Mutating a nanobody against a ketosteroid isomerase homolog

The target is a ketosteroid isomerase homolog from Catalinimonas alkaloidigena, possibly one domain of the full protein. The binder is a 116-residue nanobody.

Target sequence: MMELTKKQVVAAEEALIAAMRRNDAEALDPMLHDALIFHTPDGQRVTKAMDLDAHRSGGMVVHTFEVRERHVEIVGDTAVLSFHLNGSASVFGQPMDGQFRYLRVWKWLDRRLQVIGGSFIRIE

Starting nanobody: QVQLQESGGGLVQAGGSLRLSCAASGNINSDWPMGWYRQAPGKEREFVAGISSGSTSYADSVKGRFTISRDNAKNTVYLQMNSLKPEDTAVYYCAAASPYSFIIYWGQGTQVTVSS

Predicted structure:
Amino acid sequence: MMELTKKQVVAAEEALIAAMRRNDAEALDPMLHDALIFHTPDGQRVTKAMDLDAHRSGGMVVHTFEVRERHVEIVGDTAVLSFHLNGSASVFGQPMDGQFRYLRVWKWLDRRLQVIGGSFIRIE
Amino acid sequence: QVQLQESGGGLVQAGGSLRLSCAASGNINSDWPMGWYRQAPGKEREFVAGISSGSTSYADSVKGRFTISRDNAKNTVYLQMNSLKPEDTAVYYCAAASPYSFIIYWGQGTQVTVSS
């Protein structure tokens, strides 16, 4: 417990992506720190509440969230991840897709890994 | 920061009409899909109508009665609701989705009540 491992961080990240694919806000809630902030490619600041609300809405149906080129750097109780995400979804009944480069920060807090921040940019 | 503000809700008799407006502000333009959802007491939020740059879509329950439209110069989306029924009673929410991310932004909602 002691020292974070890349295996623990990868498992947490995989669980997060799986929960996002399902729009499972209840599973996401404990994985996200209450003070979380992330930035989107369109310049928006998104909080935990906004992120959970987007998943609860029923306005988006995810078809594909595929992660590749994942890199993990561990700094004490904190992990910095960089990865490519290929996403495909329907939003308001219209198809949308894109490719993104994510930066995501996990921190071991309160005896679990929680996302504390991040950003992503659109590649295509 | 994107913000959405609904207006135009109210009380109306069955068979009547209302027009809802949703004013969008912040870094948003006509590329963003926008739509209307509604939530009746004790029910899940449900899709009503959507508009994107090339098309509109409607829930089966409102087709022929409701019309979504958009004024790109004002960044405003409208929902014209005709032939209203008591079953249309709900809080109506405006929504917008960024084409550059999979994030949905919501307004605070406006109450529509249709009396028999």

Numbering runs sequentially along each chain and follows no antibody scheme. The site on the target mixes nonpolar residues, including Phe38, Met50, Met60, Phe92, Met96 and Phe100, with polar ones such as Asp42, Gln44, Gln94 and Arg122. The nanobody meets it mainly through its third binding loop, CDR3, with help from CDR1, CDR2 and the framework.

Every structure and binding effect here is inferred by computation, not observed in an experiment. Each candidate is built on, and compared with, the best design so far, called the template.

1. Q: If the Ala95→Arg + Ile103→Asn variant were made, would it lose grip on the target? A: Yes, its predicted grip would loosen greatly. In the template's CDR3, Ala95 rests against target Phe92 and Ile103 against target Phe38. The candidate cannot be placed reliably, so its contacts are unknown, but a bulky charge and a polar amide plausibly make poor partners for these rings.

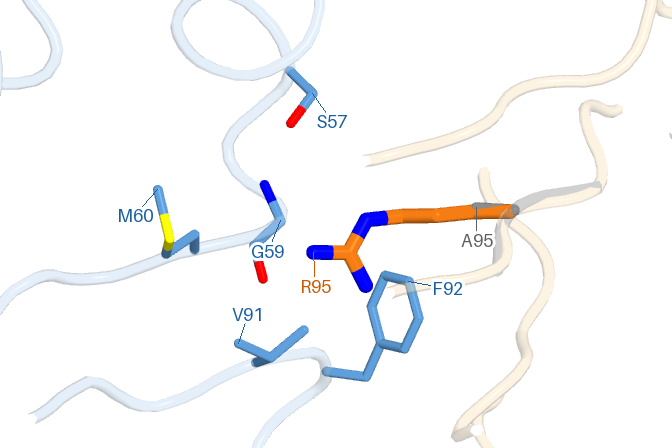
Ala95→Arg is laid onto the template's pose near target Met60, Val91 and Phe92, with the old side chain gray, the new one orange and target residues blue. Each close-up shows one of several predicted models, with close polar atoms joined by dashes; the description keeps to bonds found in a majority of the models.

2. Q: Is this binder improved by Asn27→Lys + Phe102→Thr + Tyr105→Arg? A: It appears not; predicted binding worsens. Asn27 in CDR1 hydrogen-bonds to the backbone of target Asp42. In CDR3, Phe102 fills a pocket lined by target Met60, Phe65, Met96 and Phe100, while Tyr105 lies against target Gln44 and Met50. No dependable arrangement emerges for the candidate, perhaps because both aromatic rings are gone.

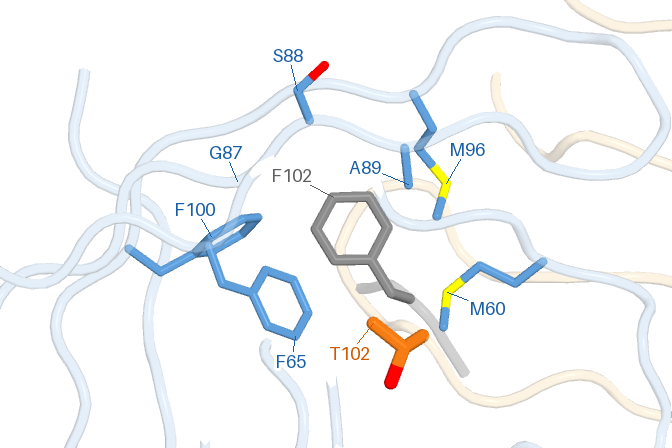
Phe102→Thr is shown with target Met60, Phe65, Met96 and Phe100.

3. Q: How would you categorise Gly50→Ser + Tyr100→Arg: affinity-enhancing, affinity-reducing or affinity-neutral? A: Affinity-enhancing, by prediction. Tyr100 in CDR3 simply leans on target Asp42, whereas arginine keeps that contact and adds a salt bridge. Ser50 in CDR2 grazes target Phe92, where glycine has no steady contact. Charge pairing may explain the gain, which comes despite lost hydrogen bonds from binder Asn27 and Pro99. Both mutations enter the template.

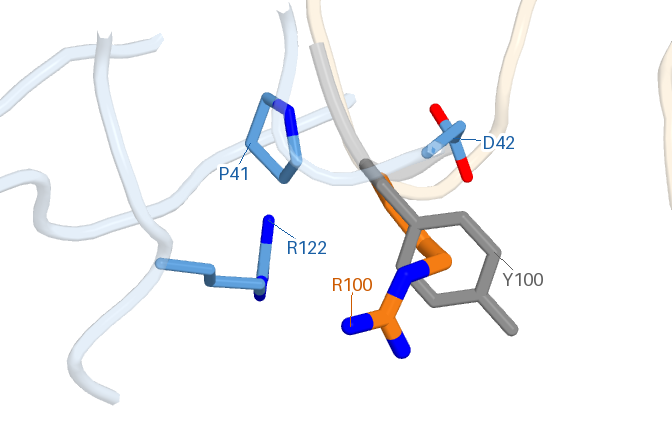
Tyr100→Arg is shown with target Pro41, Asp42 and Arg122.

4. Q: In your opinion, does Met34→Phe + Ala96→Val + Ile104→Pro push affinity up or down? A: Down, as modelled. Binder positions 34 in CDR1 and 96 in CDR3 only brush target Phe92, before and after. Proline at CDR3 position 104 keeps target Phe92 but trades Gly59, Met60 and Val91 for Ala54. The binder's N-terminus also loses its hydrogen bonds to target Gln44 and Arg45, which may outweigh new contacts from CDR1 and CDR2.

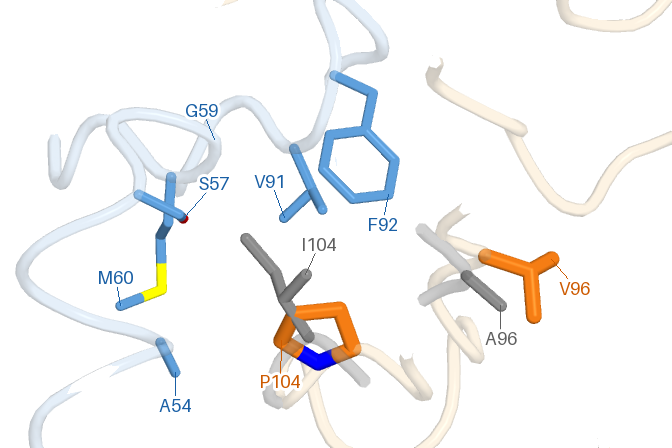
Ile104→Pro + Ala96→Val is shown with target Ala54, Gly59, Met60, Val91 and Phe92.

5. Q: Should Ser52→Arg + Pro99→Val + Ser101→Asp be considered a gain-of-binding variant? A: No, it is predicted to lose binding heavily. In the template, Ser52 in CDR2 touches target Gln94; in CDR3, Pro99 skims target Met96 and Arg122, and Ser101 meets target Phe120. The candidate's placement is uncertain. An aspartate near target Asp42 could be repelled, though that mutation is not tested alone.

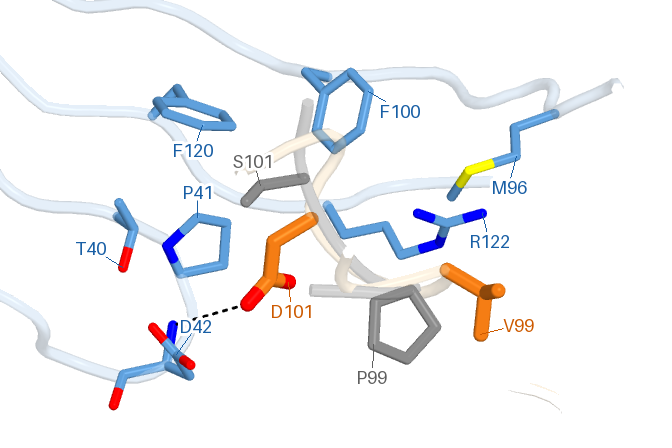
Ser101→Asp + Pro99→Val is shown with target Asp42, Met96, Phe120 and Arg122.

6. Q: Would a Ser52→Tyr + Ser98→Leu + Phe102→Tyr variant lose its hold on the target? A: Yes, its hold is expected to weaken sharply, and no trustworthy complex emerges. Ser98 in CDR3 hydrogen-bonds to target Asp42, which a leucine side chain cannot do. The tyrosines add bulk beside target Gln94 and a hydroxyl in the largely nonpolar pocket, so the cause may be shared.

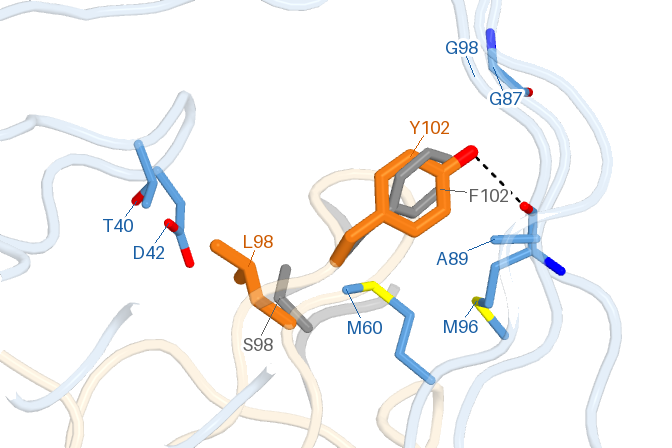
Phe102→Tyr + Ser98→Leu is shown with target Asp42, Met60, Gly87 and Met96.

7. Q: Does Ala95→Met + Ser101→Ile improve this binder? A: It appears not; computed binding is far worse. The template sets small side chains against target rings, Ala95 against Phe92 and Ser101 against Phe120. Larger nonpolar groups suit such partners only if there is room. Crowding is a reasonable guess, although the candidate has no settled structure to confirm it.

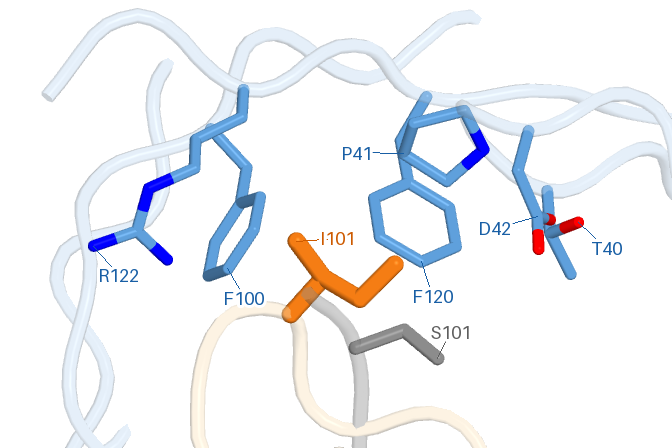
Ser101→Ile is shown with target Pro41, Asp42 and Phe120.

8. Q: Is Pro99→Ser + Arg100→Gly affinity-enhancing, affinity-reducing or affinity-neutral? A: Affinity-reducing, in the prediction. Gly100 gives up the salt bridge to target Asp42 and only skims target Phe100 and Arg122. Ser99, like the proline, makes marginal contact. The missing charge pair and a floppier loop probably cost more than binder Asn27 recovers through a new backbone hydrogen bond to target Gln44.

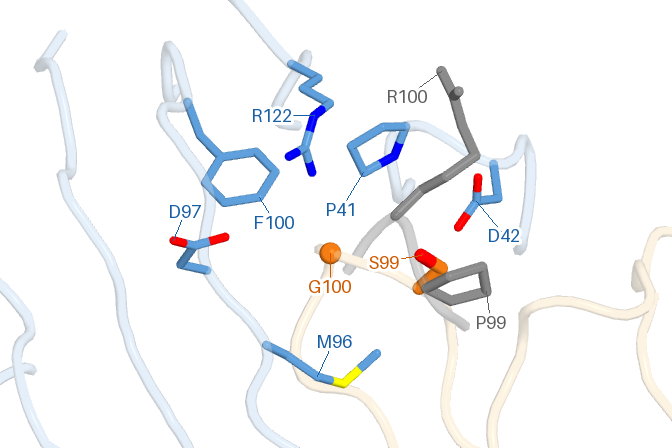
Arg100→Gly + Pro99→Ser is shown with target Asp42, Met96, Phe100 and Arg122.

9. Q: Which way do you think Ser98→Ile + Tyr105→Lys moves affinity? A: Down, and by a large predicted margin. Isoleucine removes the hydroxyl that bonds to target Asp42, and lysine puts a flexible, charged chain where a ring covers target Gln44 and Met50. Either loss could matter; the modelled complex is too uncertain to show new contacts.

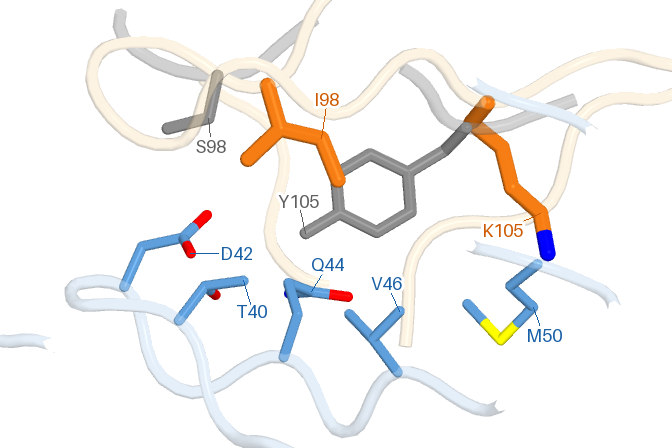
Tyr105→Lys + Ser98→Ile is shown with target Asp42, Gln44 and Met50.

10. Q: Does Ser101→Asp + Ile104→Phe count as a gain-of-binding variant? A: No, predicted binding falls steeply, leaving no clear docking position. Ile104 fits among target Gly59, Met60, Val91 and Phe92, where a rigid ring may be too large. Aspartate again replaces the serine beside target Phe120, possibly bringing negative charge too near target Asp42.

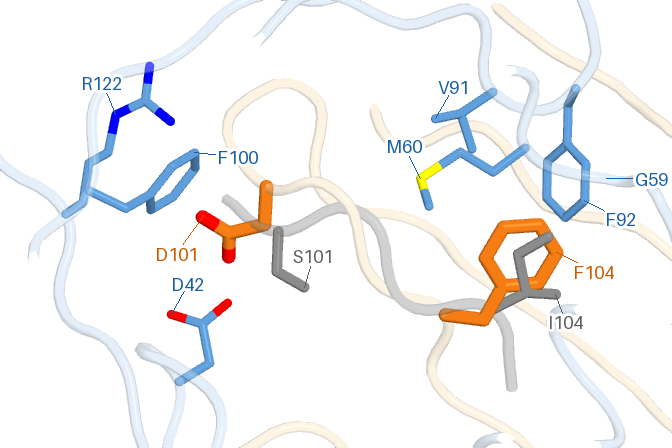
Ile104→Phe + Ser101→Asp is shown with target Asp42, Gly59, Met60, Val91 and Phe92.

11. Q: If Ile104→Ala + Tyr105→Gly were made, would the binder lose grip? A: Yes, its modelled grip would loosen severely. These mutations strip away much of the surface that meets target Met60, Val91 and Phe92 on one side and Gln44 and Met50 on the other. Lost packing is the likely cause, though the candidate cannot be positioned with confidence.

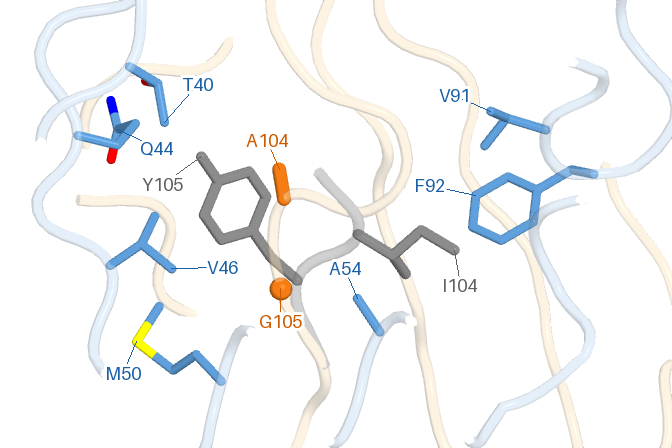
Ile104→Ala + Tyr105→Gly is laid onto the template's pose near target Gln44, Met50, Val91 and Phe92.

12. Q: Is the binder improved by Ser52→Tyr + Phe102→Leu? A: It appears not; predicted binding stays about the same. Tyr52 touches target Gln94 as serine does. Leu102 keeps target Met96, Asp97 and Phe100 but no longer reaches Phe65 or Gly87. Binder Arg100 loses its salt bridge, while its backbone and that of Pro99 gain hydrogen bonds to target Arg122. Gains and losses seem to cancel, and the template stays.

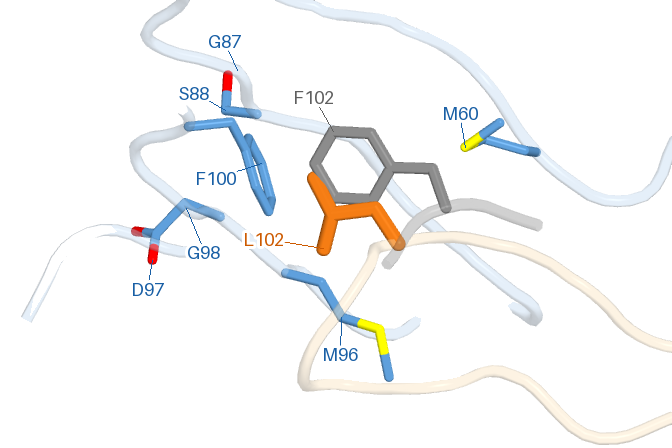
Phe102→Leu is shown with target Gly87, Met96, Asp97 and Phe100.

13. Q: Where does Ser101→Asn + Tyr105→Phe belong: affinity-enhancing, affinity-reducing or affinity-neutral? A: Affinity-reducing, as computed. Asn101 keeps target Phe120, reaches Pro41 and hydrogen-bonds to Asp42. Phe105 retains the tyrosine's contacts with target Gln44 and Met50. The contacts do not explain the decline, a reminder that a busier interface need not be a better one.

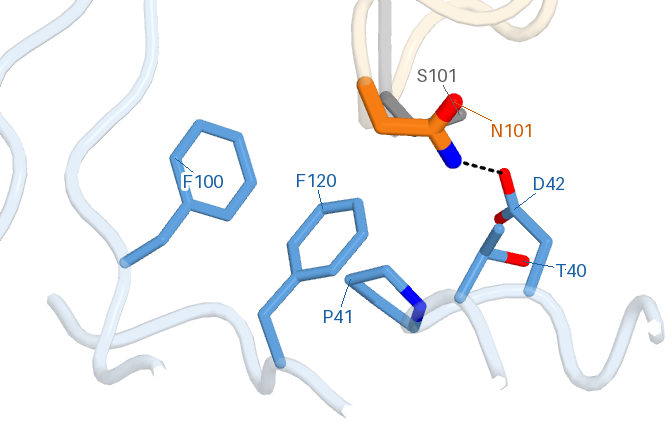
Ser101→Asn is shown with target Pro41, Asp42 and Phe120.

14. Q: Would you say Pro33→Ala + Met34→Phe + Ile103→Phe pushes affinity up or down? A: Up, by prediction. Ile103 rests on target Phe38, whereas Phe103 spreads across target Phe38, Thr40, Val46, Asp51 and Ala54. In CDR1, position 33 shifts from target Met96 to Phe92, and position 34 remains peripheral. Fuller packing by the new Phe103 ring is a plausible explanation, though it is not isolated. All three mutations join the template.

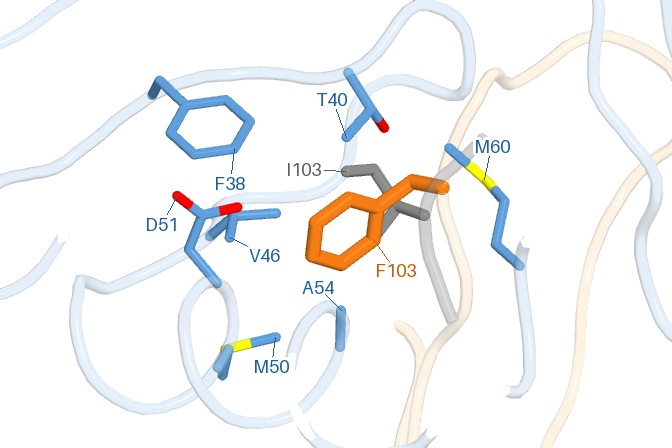
Ile103→Phe is shown with target Phe38, Thr40, Val46, Asp51 and Ala54.

15. Q: Should we call Gly35→Gln + Ser50→Ala a gain-of-binding variant? A: No, it loses a great deal of predicted binding. Gln35 in CDR1 presses on target Phe92, which glycine hardly reaches, but binder positions 33 and 50 both lose that ring. A salt bridge from binder framework Arg45 to target Asp53 also disappears. The glutamine may be pushing its neighbours out of a close fit.

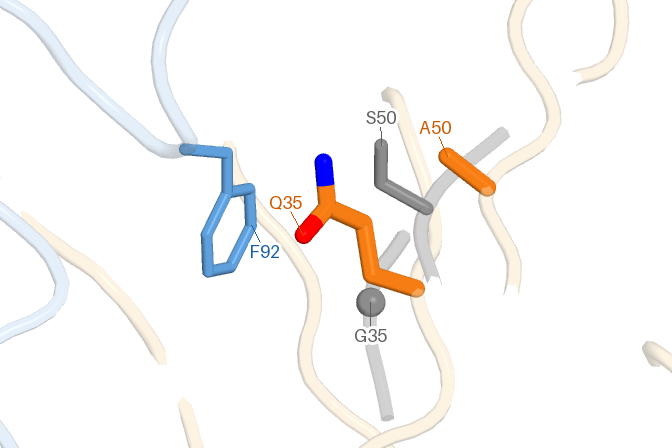
Gly35→Gln + Ser50→Ala is shown with target Phe92.

16. Q: Would the Ala33→Gly + Phe102→Tyr variant lose grip on the target? A: Yes, its grip is predicted to loosen. Gly33 retains little of alanine's contact with target Phe92. Tyr102 stays in the pocket and adds hydrogen bonds to the backbone of target Gly87, Met96 and Gly98. These may not repay the cost of burying a hydroxyl, or the missing methyl at binder position 33 may dominate.

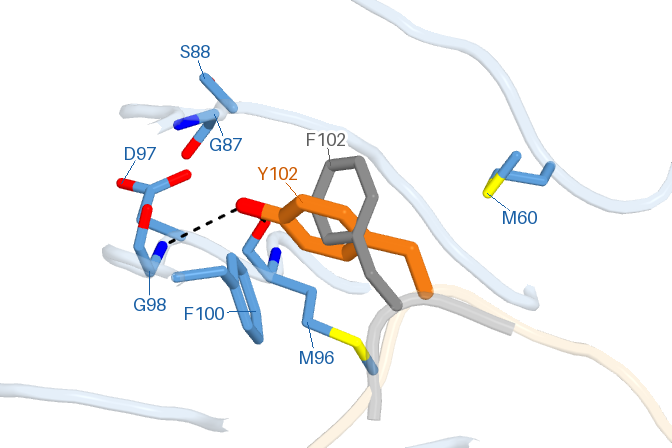
Phe102→Tyr is shown with target Gly87, Met96, Gly98 and Phe100.

17. Q: Does Trp32→Phe + Ser50→Thr + Phe102→Leu make a better binder? A: It appears not; modelled binding worsens. In CDR1, Phe32 scarcely reaches target Asp42, which tryptophan lies against. Thr50 preserves the contact with target Phe92. Leu102 keeps target Gly87, Met96 and Phe100 but loses others, including Met60 and Phe65. The smaller side chains at 32 and 102 may leave the interface underfilled.

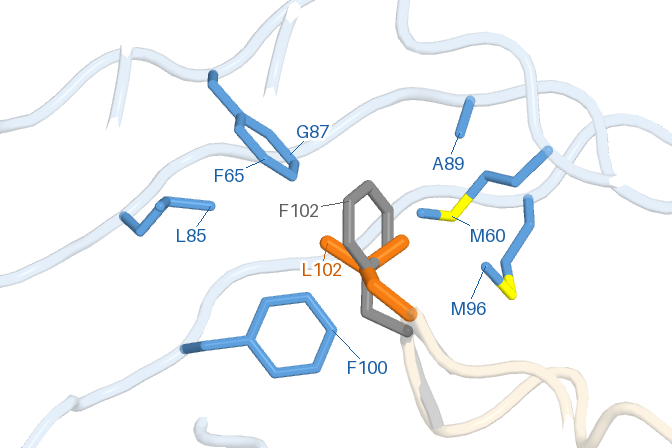
Phe102→Leu is shown with target Met60, Phe65, Gly87, Met96 and Phe100.

18. Q: How should Ser52→Tyr + Ile104→Pro be categorised: affinity-enhancing, affinity-reducing or affinity-neutral? A: Affinity-enhancing, as modelled. Ser52 by now only grazes target Gln94, while Tyr52 covers both Gln94 and Met96. Pro104 keeps target Ala54 and Phe92 but releases Gly59, and binder Ser50 gains hydrogen bonds to target Gln94 and the Phe92 backbone. Each mutation appears earlier in candidates that bring no gain, so context seems to matter. Both enter the template.

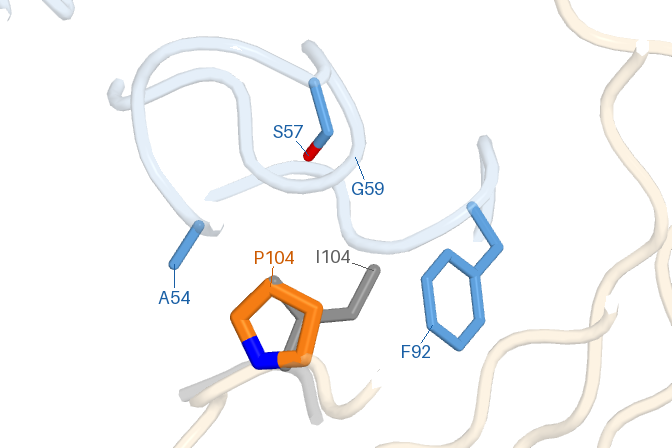
Ile104→Pro is shown with target Ala54, Ser57, Gly59 and Phe92.

19. Q: In your view, does Tyr52→Asp + Tyr105→Asp send affinity up or down? A: Far down, by prediction. Tyr52 covers target Gln94 and Met96, and Tyr105 covers target Gln44 and Met50. No convincing complex emerges with the aspartates. Short, charged side chains are costly to withdraw from water and probably cannot replace rings against these methionines.

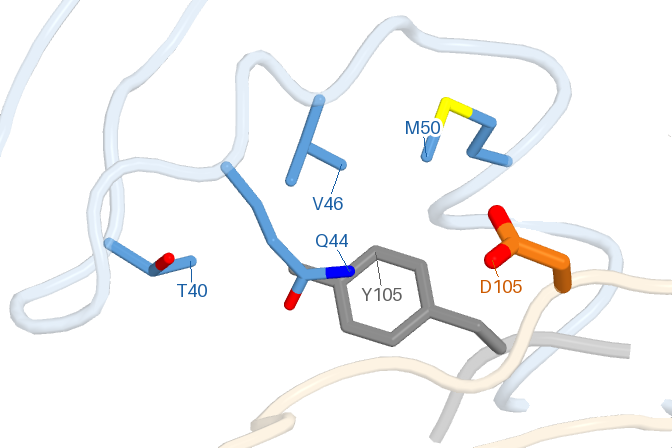
Tyr105→Asp is shown with target Thr40, Gln44, Val46 and Met50.

The best design overall is candidate 18, carrying Pro33→Ala + Met34→Phe + Gly50→Ser + Ser52→Tyr + Tyr100→Arg + Ile103→Phe + Ile104→Pro. It is predicted to bind far better than the starting nanobody, and its interface is modelled with confidence.

Final nanobody: QVQLQESGGGLVQAGGSLRLSCAASGNINSDWAFGWYRQAPGKEREFVASIYSGSTSYADSVKGRFTISRDNAKNTVYLQMNSLKPEDTAVYYCAAASPRSFFPYWGQGTQVTVSS

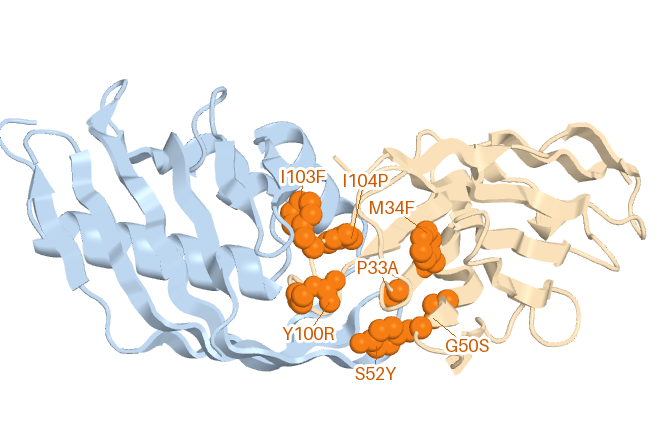
The whole final complex shows the target in pale blue and the binder in pale orange, with side chains that differ from the start as orange spheres.

What, then, does this target want? The predictions favor an aromatic stretch in the binder's CDR3: Phe102 in the pocket around target Met60, Met96 and Phe100, Phe103 across target Phe38 and Val46, and Tyr105 over target Gln44 and Met50. Next to it they favor polar partners for target Asp42, with binder Ser98 and Ser101 supplying hydrogen bonds and Arg100 a positive charge.

Around target Phe92, they favor compact binder residues, namely Ala33, Gly35, Ser50, Ala95, Ala97 and, in the final context, Pro104, alongside framework Tyr37. Binder Tyr52 extends this patch to target Gln94 and Met96.

The predictions disfavor candidates with bulk at binder positions 35, 95 or 101, nonpolar replacements for Ser98, polar ones for Phe102, or a charge in place of Tyr105. Because every candidate combines mutations, these preferences remain inferences about which side chains fit together.